# Nanobody replacements against a winged helix-turn-helix regulator

The target was a winged helix-turn-helix transcriptional regulator from Micromonosporaceae, possibly one domain of a larger protein. The binding site centred on its strand residues V63 to E67 and R73 to L76. Around these lay loop residues, including P31, R33, G61 and T77, and the helical residues Q58, E78 and E81.

Target sequence: MHSFQRVYDAVRLCGHRWSLEILTALQQGQPMRFTDLLHTISPAPSSKSLNEALRRLQEHGLVGHVEGTEGSRYALTEAGEELLPVLMSFLADLGQWLDTYGDETSQPSANNRTRP

The binder was a nanobody of 122 residues, numbered sequentially rather than by an antibody scheme.

Starting sequence: QVQLQESGGGLVQAGGSLRLSCAASGRTFSLKIAGWFRQAPGKEREFVAAVLVRGRAPYNADSVKGRFTISRDNAKNTVSLQMNSLKPEDTAVYYCAAVESNTFSESNIDYWGQGTQVTVSS

Folding the sequences together gives this model.
Amino acid sequence: MHSFQRVYDAVRLCGHRWSLEILTALQQGQPMRFTDLLHTISPAPSSKSLNEALRRLQEHGLVGHVEGTEGSRYALTEAGEELLPVLMSFLADLGQWLDTYGDETSQPSANNRTRP
Amino acid sequence: QVQLQESGGGLVQAGGSLRLSCAASGRTFSLKIAGWFRQAPGKEREFVAAVLVRGRAPYNADSVKGRFTISRDNAKNTVSLQMNSLKPEDTAVYYCAAVESNTFSESNIDYWGQGTQVTVSS
């Protein structure tokens, strides 16, 4: 009856490189300039990678984009604001699970970088 | 299928205040970002402020930061711009603008209002 496809799509979106870092940086609630995001995210993405990730999050309705005379600014939409605590709770539980079983099942040295 | 109607423009002395309103009608549920541009005589139209219809983060141009406050009333489908500490250089036609996408930029605007004149005398 219920399909997992929408859940798989959401997990893929959140698992794309830089998605978690961007959403977390924007959690503070103030619009951030593109350069502010480059400086906040560690390790720093390339400008091309950051722009591609922001476009993806905008297309999926998690991030709003305003172009002003002084450049672009980004903030979470309501959907992004509501997703983030759900996501962070899940990741905390996953981290706990990895602390217990990570050496047995997989090596955590490839943390978020192995996700597609 | 969305119409934008500005109100609240007029003449005000430097240092004064003015409040602009923009009422949206039609299929307003599709709008995601709304805000304001302005165009002074002989200058290009420039961004002033924007707000996510669903979201809390206001966006302000640096030139108006601290003086202008954008807000929205979702129940009335209105976006307002409170303009304080007005200067002669704020004199312009102010345009309400809205988009159905998550990108608010002059080249990407889906709906424009007719504009309302704000004149700040010294």

All structures and binding outcomes here were computed, and none was measured in an assay. Each step made one or more replacements in the current lead, initially the starting design, and was compared with it.

## Step 1: CDR3

Replacing T with I at position 103 caused a large fall in predicted affinity. The binder's T103 had hydrogen bonded to the target's Q58 and rested against its H65. The variant could not be placed confidently, but the loss of a hydroxyl beside these polar residues was a plausible cause.

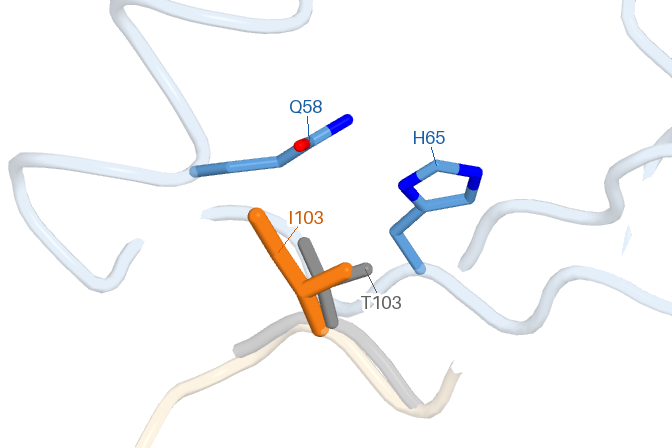
T to I at position 103 near the target's Q58 and H65, with the old side chain gray, the new one orange and target residues blue. Dashes in these pictures mark polar contacts in a single prediction; the text counts only contacts that most of the models share.

## Step 2: CDR2

With A to S at position 50, predicted affinity fell steeply. The binder's A50 had packed against the target's V66, and the variant had no reliable pose. A hydroxyl may have been poorly accommodated against this nonpolar side chain.

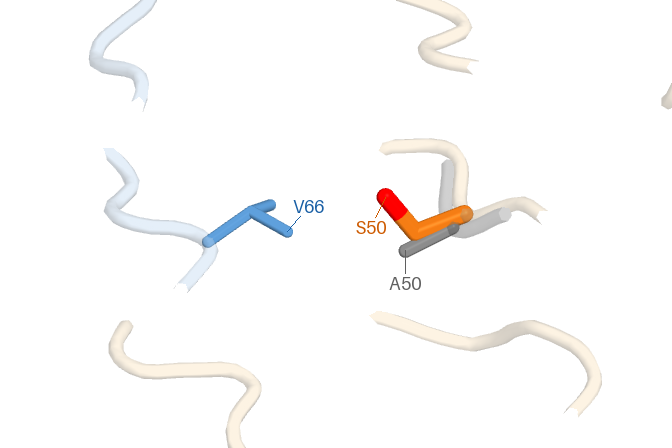
A to S at position 50, with the target's V66.

## Step 3: CDR3

The replacement of S by Y at position 105 lowered predicted affinity sharply. The binder's S105 had lain against the target's E67. No dependable model of the new complex emerged, although a rigid aromatic ring may have been hard to fit there.

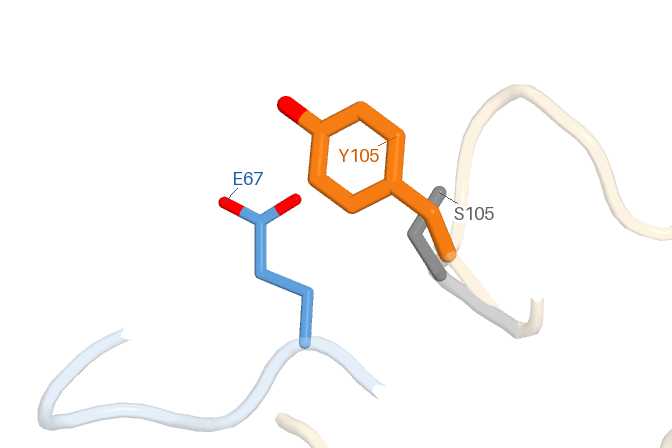
S to Y at position 105, with the target's E67.

## Step 4: CDR2

Changing L to G at position 52 produced a large drop in predicted affinity. The binder's L52 had packed against the target's T77, and the variant's placement was uncertain. Glycine removes the side chain and frees the backbone, either of which could have destabilized this contact.

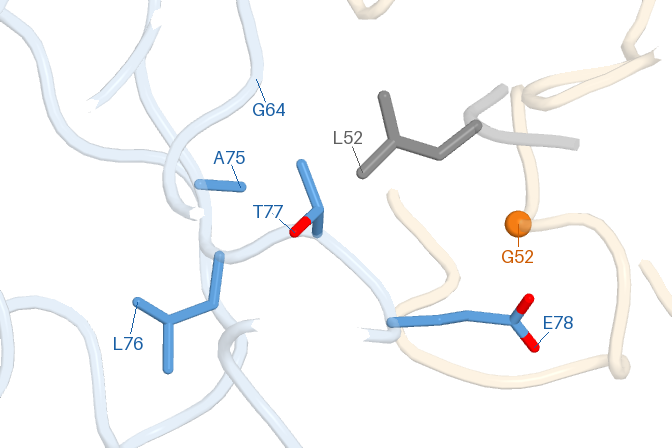
L to G at position 52, with the target's G64 and A75 to E78.

## Step 5: CDR2

After Y to K at position 59, predicted affinity fell far below that of the current lead. The binder's Y59 had packed against the target's P31, V66, R73 and Y74 and hydrogen bonded to the backbone at G64 and A75. The variant lacked a trustworthy pose. A flexible, charged lysine probably could not stand in for both ring and hydroxyl.

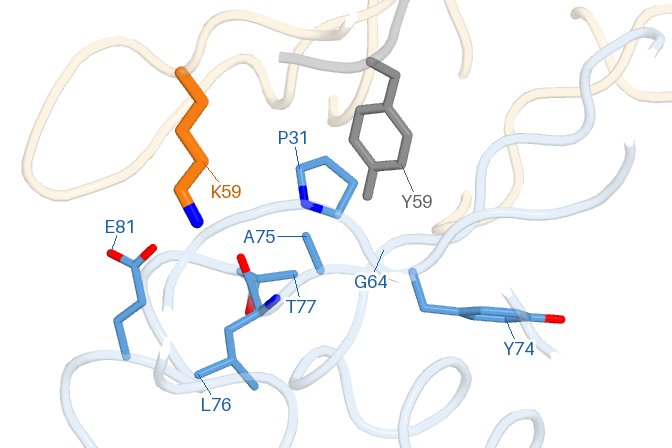
Y to K at position 59, overlaid on the earlier pose, with target residues including P31, G64, Y74 and A75.

## Step 6: CDR3

Predicted affinity fell when F was changed to Y at position 104. Both residues made backbone hydrogen bonds with the target's H65 and E67 and packed against its V66. The contacts therefore did not explain the decline, though the added hydroxyl may have been unfavorable near valine.

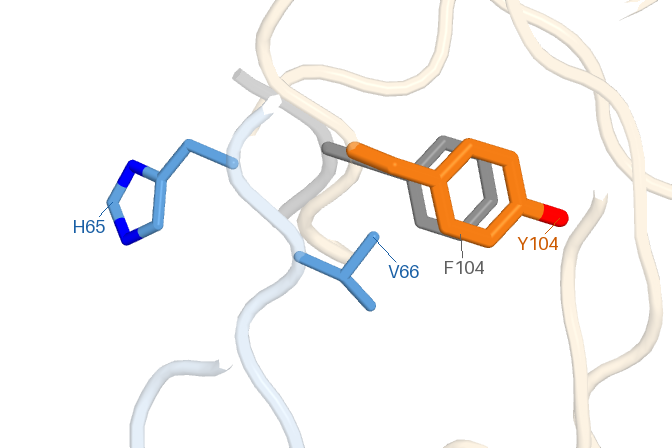
F to Y at position 104, with the target's H65 and V66.

## Step 7: CDR3

Replacing N with F at position 102 raised predicted affinity, and the variant became the current lead. The binder's N102 had touched the target's Q58 and hydrogen bonded to its backbone. F102 instead packed against the target's G61 and T77, keeping the backbone hydrogen bond with H65. Covering the surface left open by glycine apparently outweighed the lost polar contact.

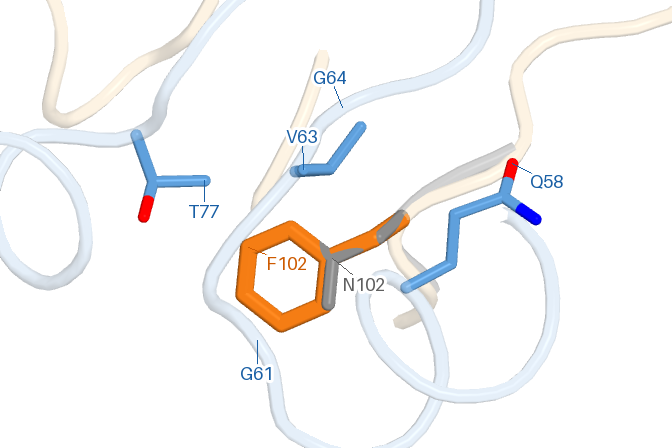
N to F at position 102, with target residues including Q58, G61 and T77.

## Step 8: CDR3

With T to S at position 103, predicted affinity rose, and this replacement was carried forward alongside F102. The binder's T103 had hydrogen bonded to the target's Q58, whereas S103 bonded to its H65. Removing the methyl group may have let the hydroxyl take a better orientation.

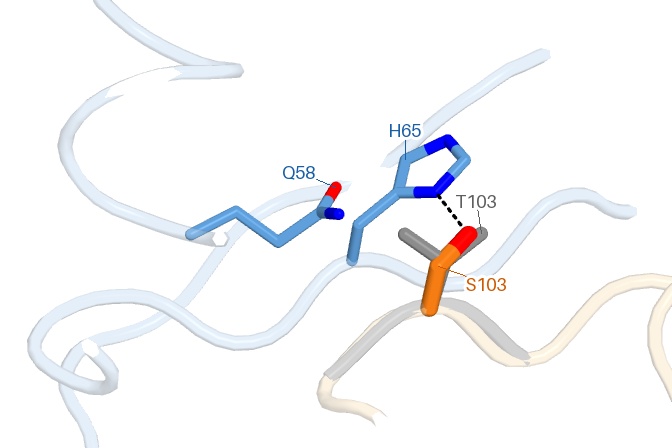
T to S at position 103, with the target's Q58 and H65.

## Step 9: CDR2 and CDR3

This step combined L to F at position 52, P to R at position 58 and S to G at position 103, and predicted affinity fell heavily. The binder's F52 still met the target's T77 and also reached G64. The binder's R58 made no lasting contact, and G103 lost the hydrogen bond to the target's H65.

Elsewhere, the binder's R54 gained a salt bridge to the target's E82 but lost its backbone bond with E78. The binder's Y59 lost its hold on the target's G64 and Y74. The bulkier F52 may have displaced its neighbors, but no single replacement could be blamed.

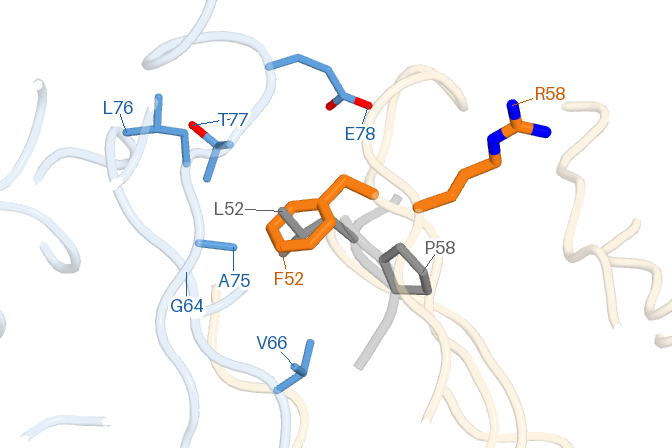
L to F at position 52 and P to R at position 58, with target residues including G64, T77 and E78.

## Step 10: CDR3

Changing S to I at position 103 brought a steep fall in predicted affinity. The binder's I103 packed against the target's Q58 and H65 but could not hydrogen bond through its side chain. As in step 1, nonpolar bulk seemed a poor substitute for a small hydroxyl group.

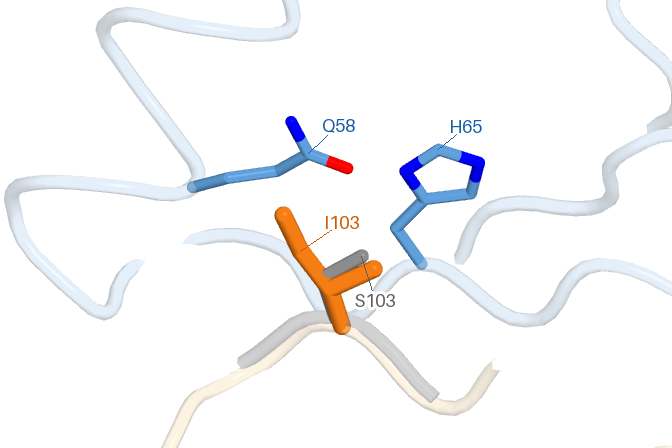
S to I at position 103, with the target's Q58 and H65.

## Step 11: CDR2 and CDR3

The replacements were Y to K at position 59, F to I at position 102 and F to Q at position 104. Predicted affinity dropped sharply, and the binding mode was unresolved. Together they removed aromatic rings that had covered the target's P31, G61, V66 and T77, among others. K59 had been damaging alone in step 5, so little could be inferred about the other replacements.

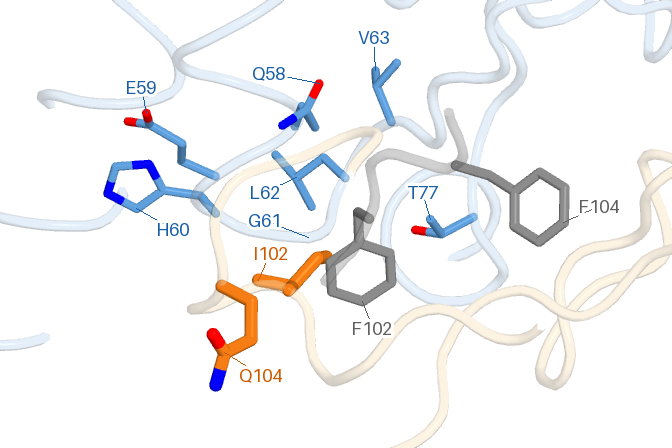
F to I at position 102 and F to Q at position 104, overlaid on the earlier pose, with the target's Q58 to V63 and T77.

## Step 12: CDR2

Replacing R with N at position 54 lowered predicted affinity. The binder's N54 still touched the target's E78, but the salt bridge and backbone hydrogen bond were gone. The binder's L52 also lost contact with the target's T77, and Y59 with its P31 and G64. The charge pair may thus have helped seat the whole loop.

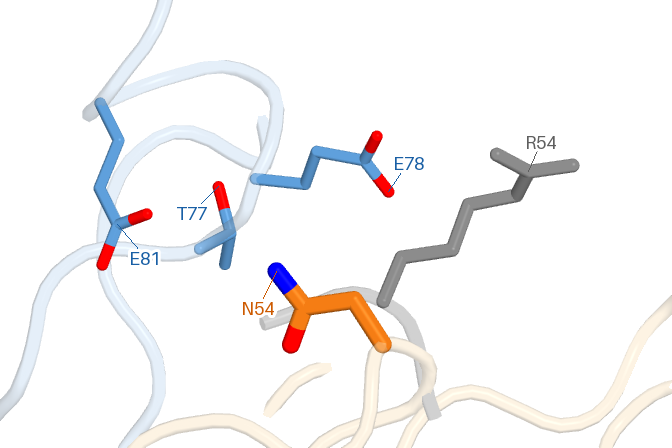
R to N at position 54, with the target's T77, E78 and E81.

## Step 13: CDR2 and CDR3

With R to S at position 56, P to R at position 58 and F to L at position 104, predicted affinity rose. All three were carried into the current lead. The binder's S56 hydrogen bonded to the target's E81, which R56 had only grazed. The binder's R58, like the proline before it, scarcely reached the target's P31. L104 preserved the backbone bonds with the target's H65 and E67 and the packing on V66.

The binder's I33 now also met the target's V66, and S103 settled against its Q58 and H65, while the binder's A57 eased away from P31. The new hydrogen bond and closer packing may both have helped, but the individual contributions were not separated.

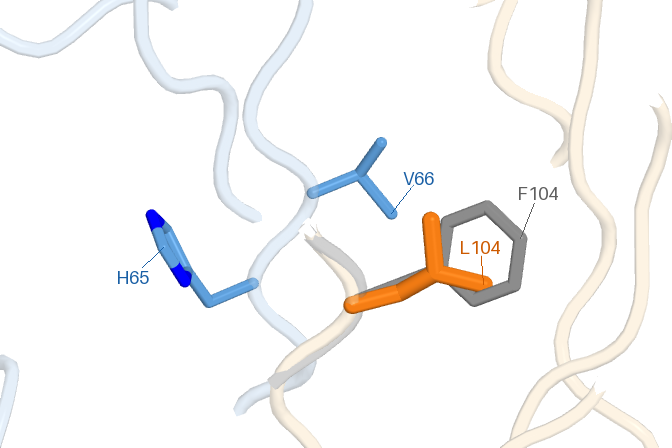
F to L at position 104, with the target's H65 and V66.

## Step 14: CDR2

Changing S to T at position 56 left predicted affinity essentially unchanged, and serine was retained. Threonine kept the hydrogen bond to the target's E81 and added some packing against it. The shared hydroxyl seemed to matter more than the extra methyl group.

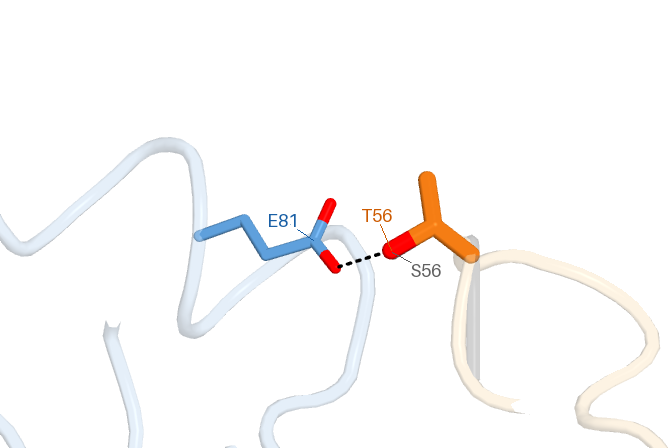
S to T at position 56, with the target's E81.

## Step 15: CDR2 and CDR3

The combination of L to S at position 52, A to L at position 57 and L to M at position 104 caused a large fall in predicted affinity. The binder's S52 no longer held the target's T77. M104 kept its backbone bonds but left the target's V66, while the binder's L57 packed against G64, V66 and A75.

The binder's S56 switched its hydrogen bond from the target's E81 to the E78 backbone. R54 and Y59 of the binder lost their bonds to the target backbone at E78 and G64, respectively. The new packing apparently failed to offset these losses, which could not be assigned to one replacement.

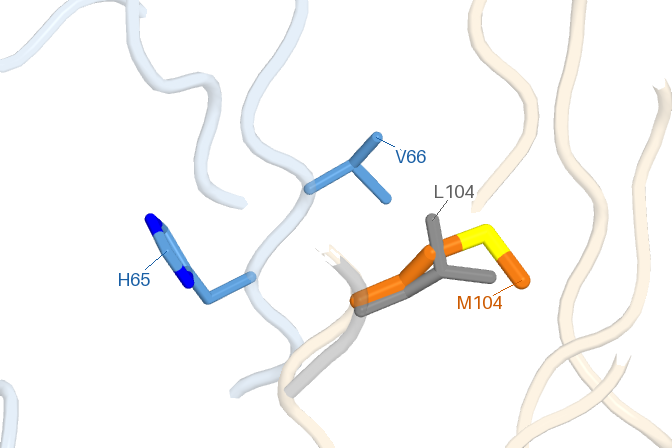
L to M at position 104, with the target's H65 and V66.

## Step 16: CDR2 and CDR3

Predicted affinity fell markedly after G to N at position 55, S to A at position 56 and F to I at position 102. No credible pose was obtained. The binder's G55 had only brushed the target's E78 and E81, but may have allowed a tight turn. The other replacements removed the hydroxyl that bonded to E81 and the ring over the target's G61 and T77. Any of these could have contributed.

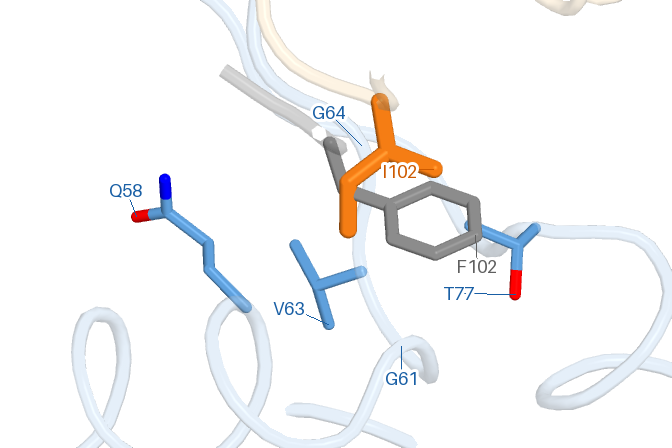
F to I at position 102, with target residues including Q58, G61 and T77.

## Step 17: CDR3

With S to M at position 105, predicted affinity held about level, and the current lead stood. Methionine kept the contact with the target's E67 and extended to its H65. Compared with step 3, this suggested that a flexible chain fitted where a rigid ring had not.

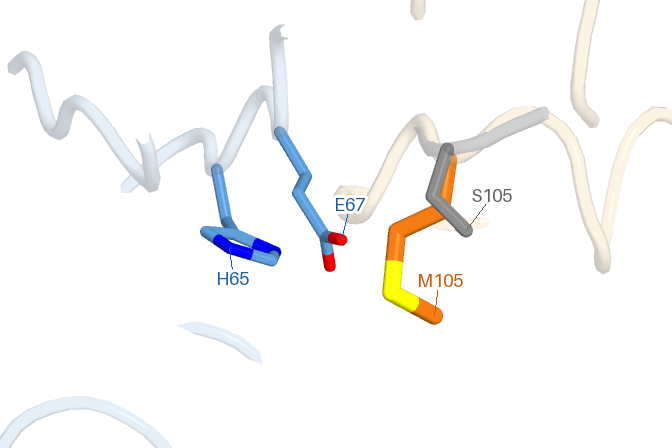
S to M at position 105, with the target's H65 and E67.

## Step 18: CDR3

Replacing S with N at position 101 made little difference to predicted affinity and was not carried forward. Neither residue made a persistent contact with the target, consistent with the neutral result.

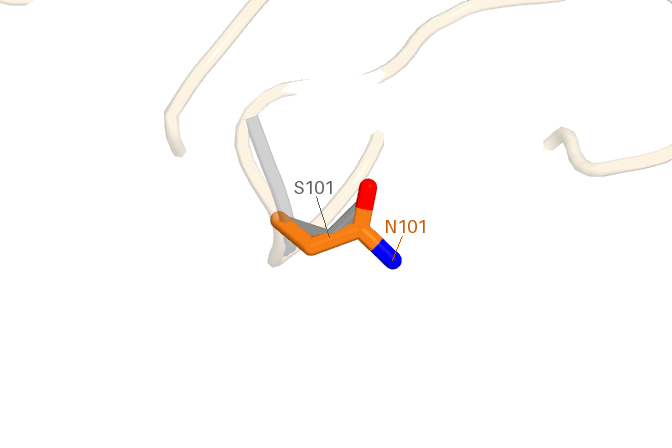
S to N at position 101, with no target residue close enough to be drawn.

## The final design and the target's preferences

The best design came from step 13. It carried S56, R58, F102, S103 and L104, had a confidently modelled interface, and far exceeded the starting design in predicted affinity.

Final sequence: QVQLQESGGGLVQAGGSLRLSCAASGRTFSLKIAGWFRQAPGKEREFVAAVLVRGSARYNADSVKGRFTISRDNAKNTVSLQMNSLKPEDTAVYYCAAVESFSLSESNIDYWGQGTQVTVSS

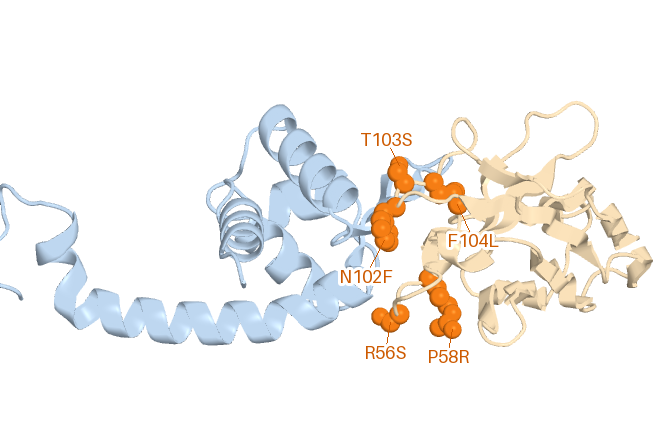
The final complex, with the target pale blue, the binder pale orange and side chains that differ from the start as orange spheres.

The predictions favored a CDR3 whose backbone, at positions 102 and 104, paired with the target's H65 and E67. They preferred phenylalanine at 102, over the target's G61 and T77, and a small hydroxyl at 103, with serine ahead of threonine. The target's V66 was surrounded by the binder's I33, F47, A50, Y59 and L104, a largely nonpolar cluster. Leucine at 104 was compatible with the best result, though never tested alone.

In CDR2, the predictions favored leucine at 52 against the target's T77, arginine at 54 for E78, and tyrosine at 59 for packing and backbone hydrogen bonding. Serine or threonine at 56 suited the target's E81. The binder's framework residues N60 and D62, which were never varied, engaged the target's R73, with D62 also pairing with R33.

The predictions disfavored added hydroxyls at 50 and 104, glycine at 52, asparagine at 54, lysine at 59, isoleucine at 103 and tyrosine at 105. Asparagine at 101 and methionine at 105 were tolerated but brought no predicted gain.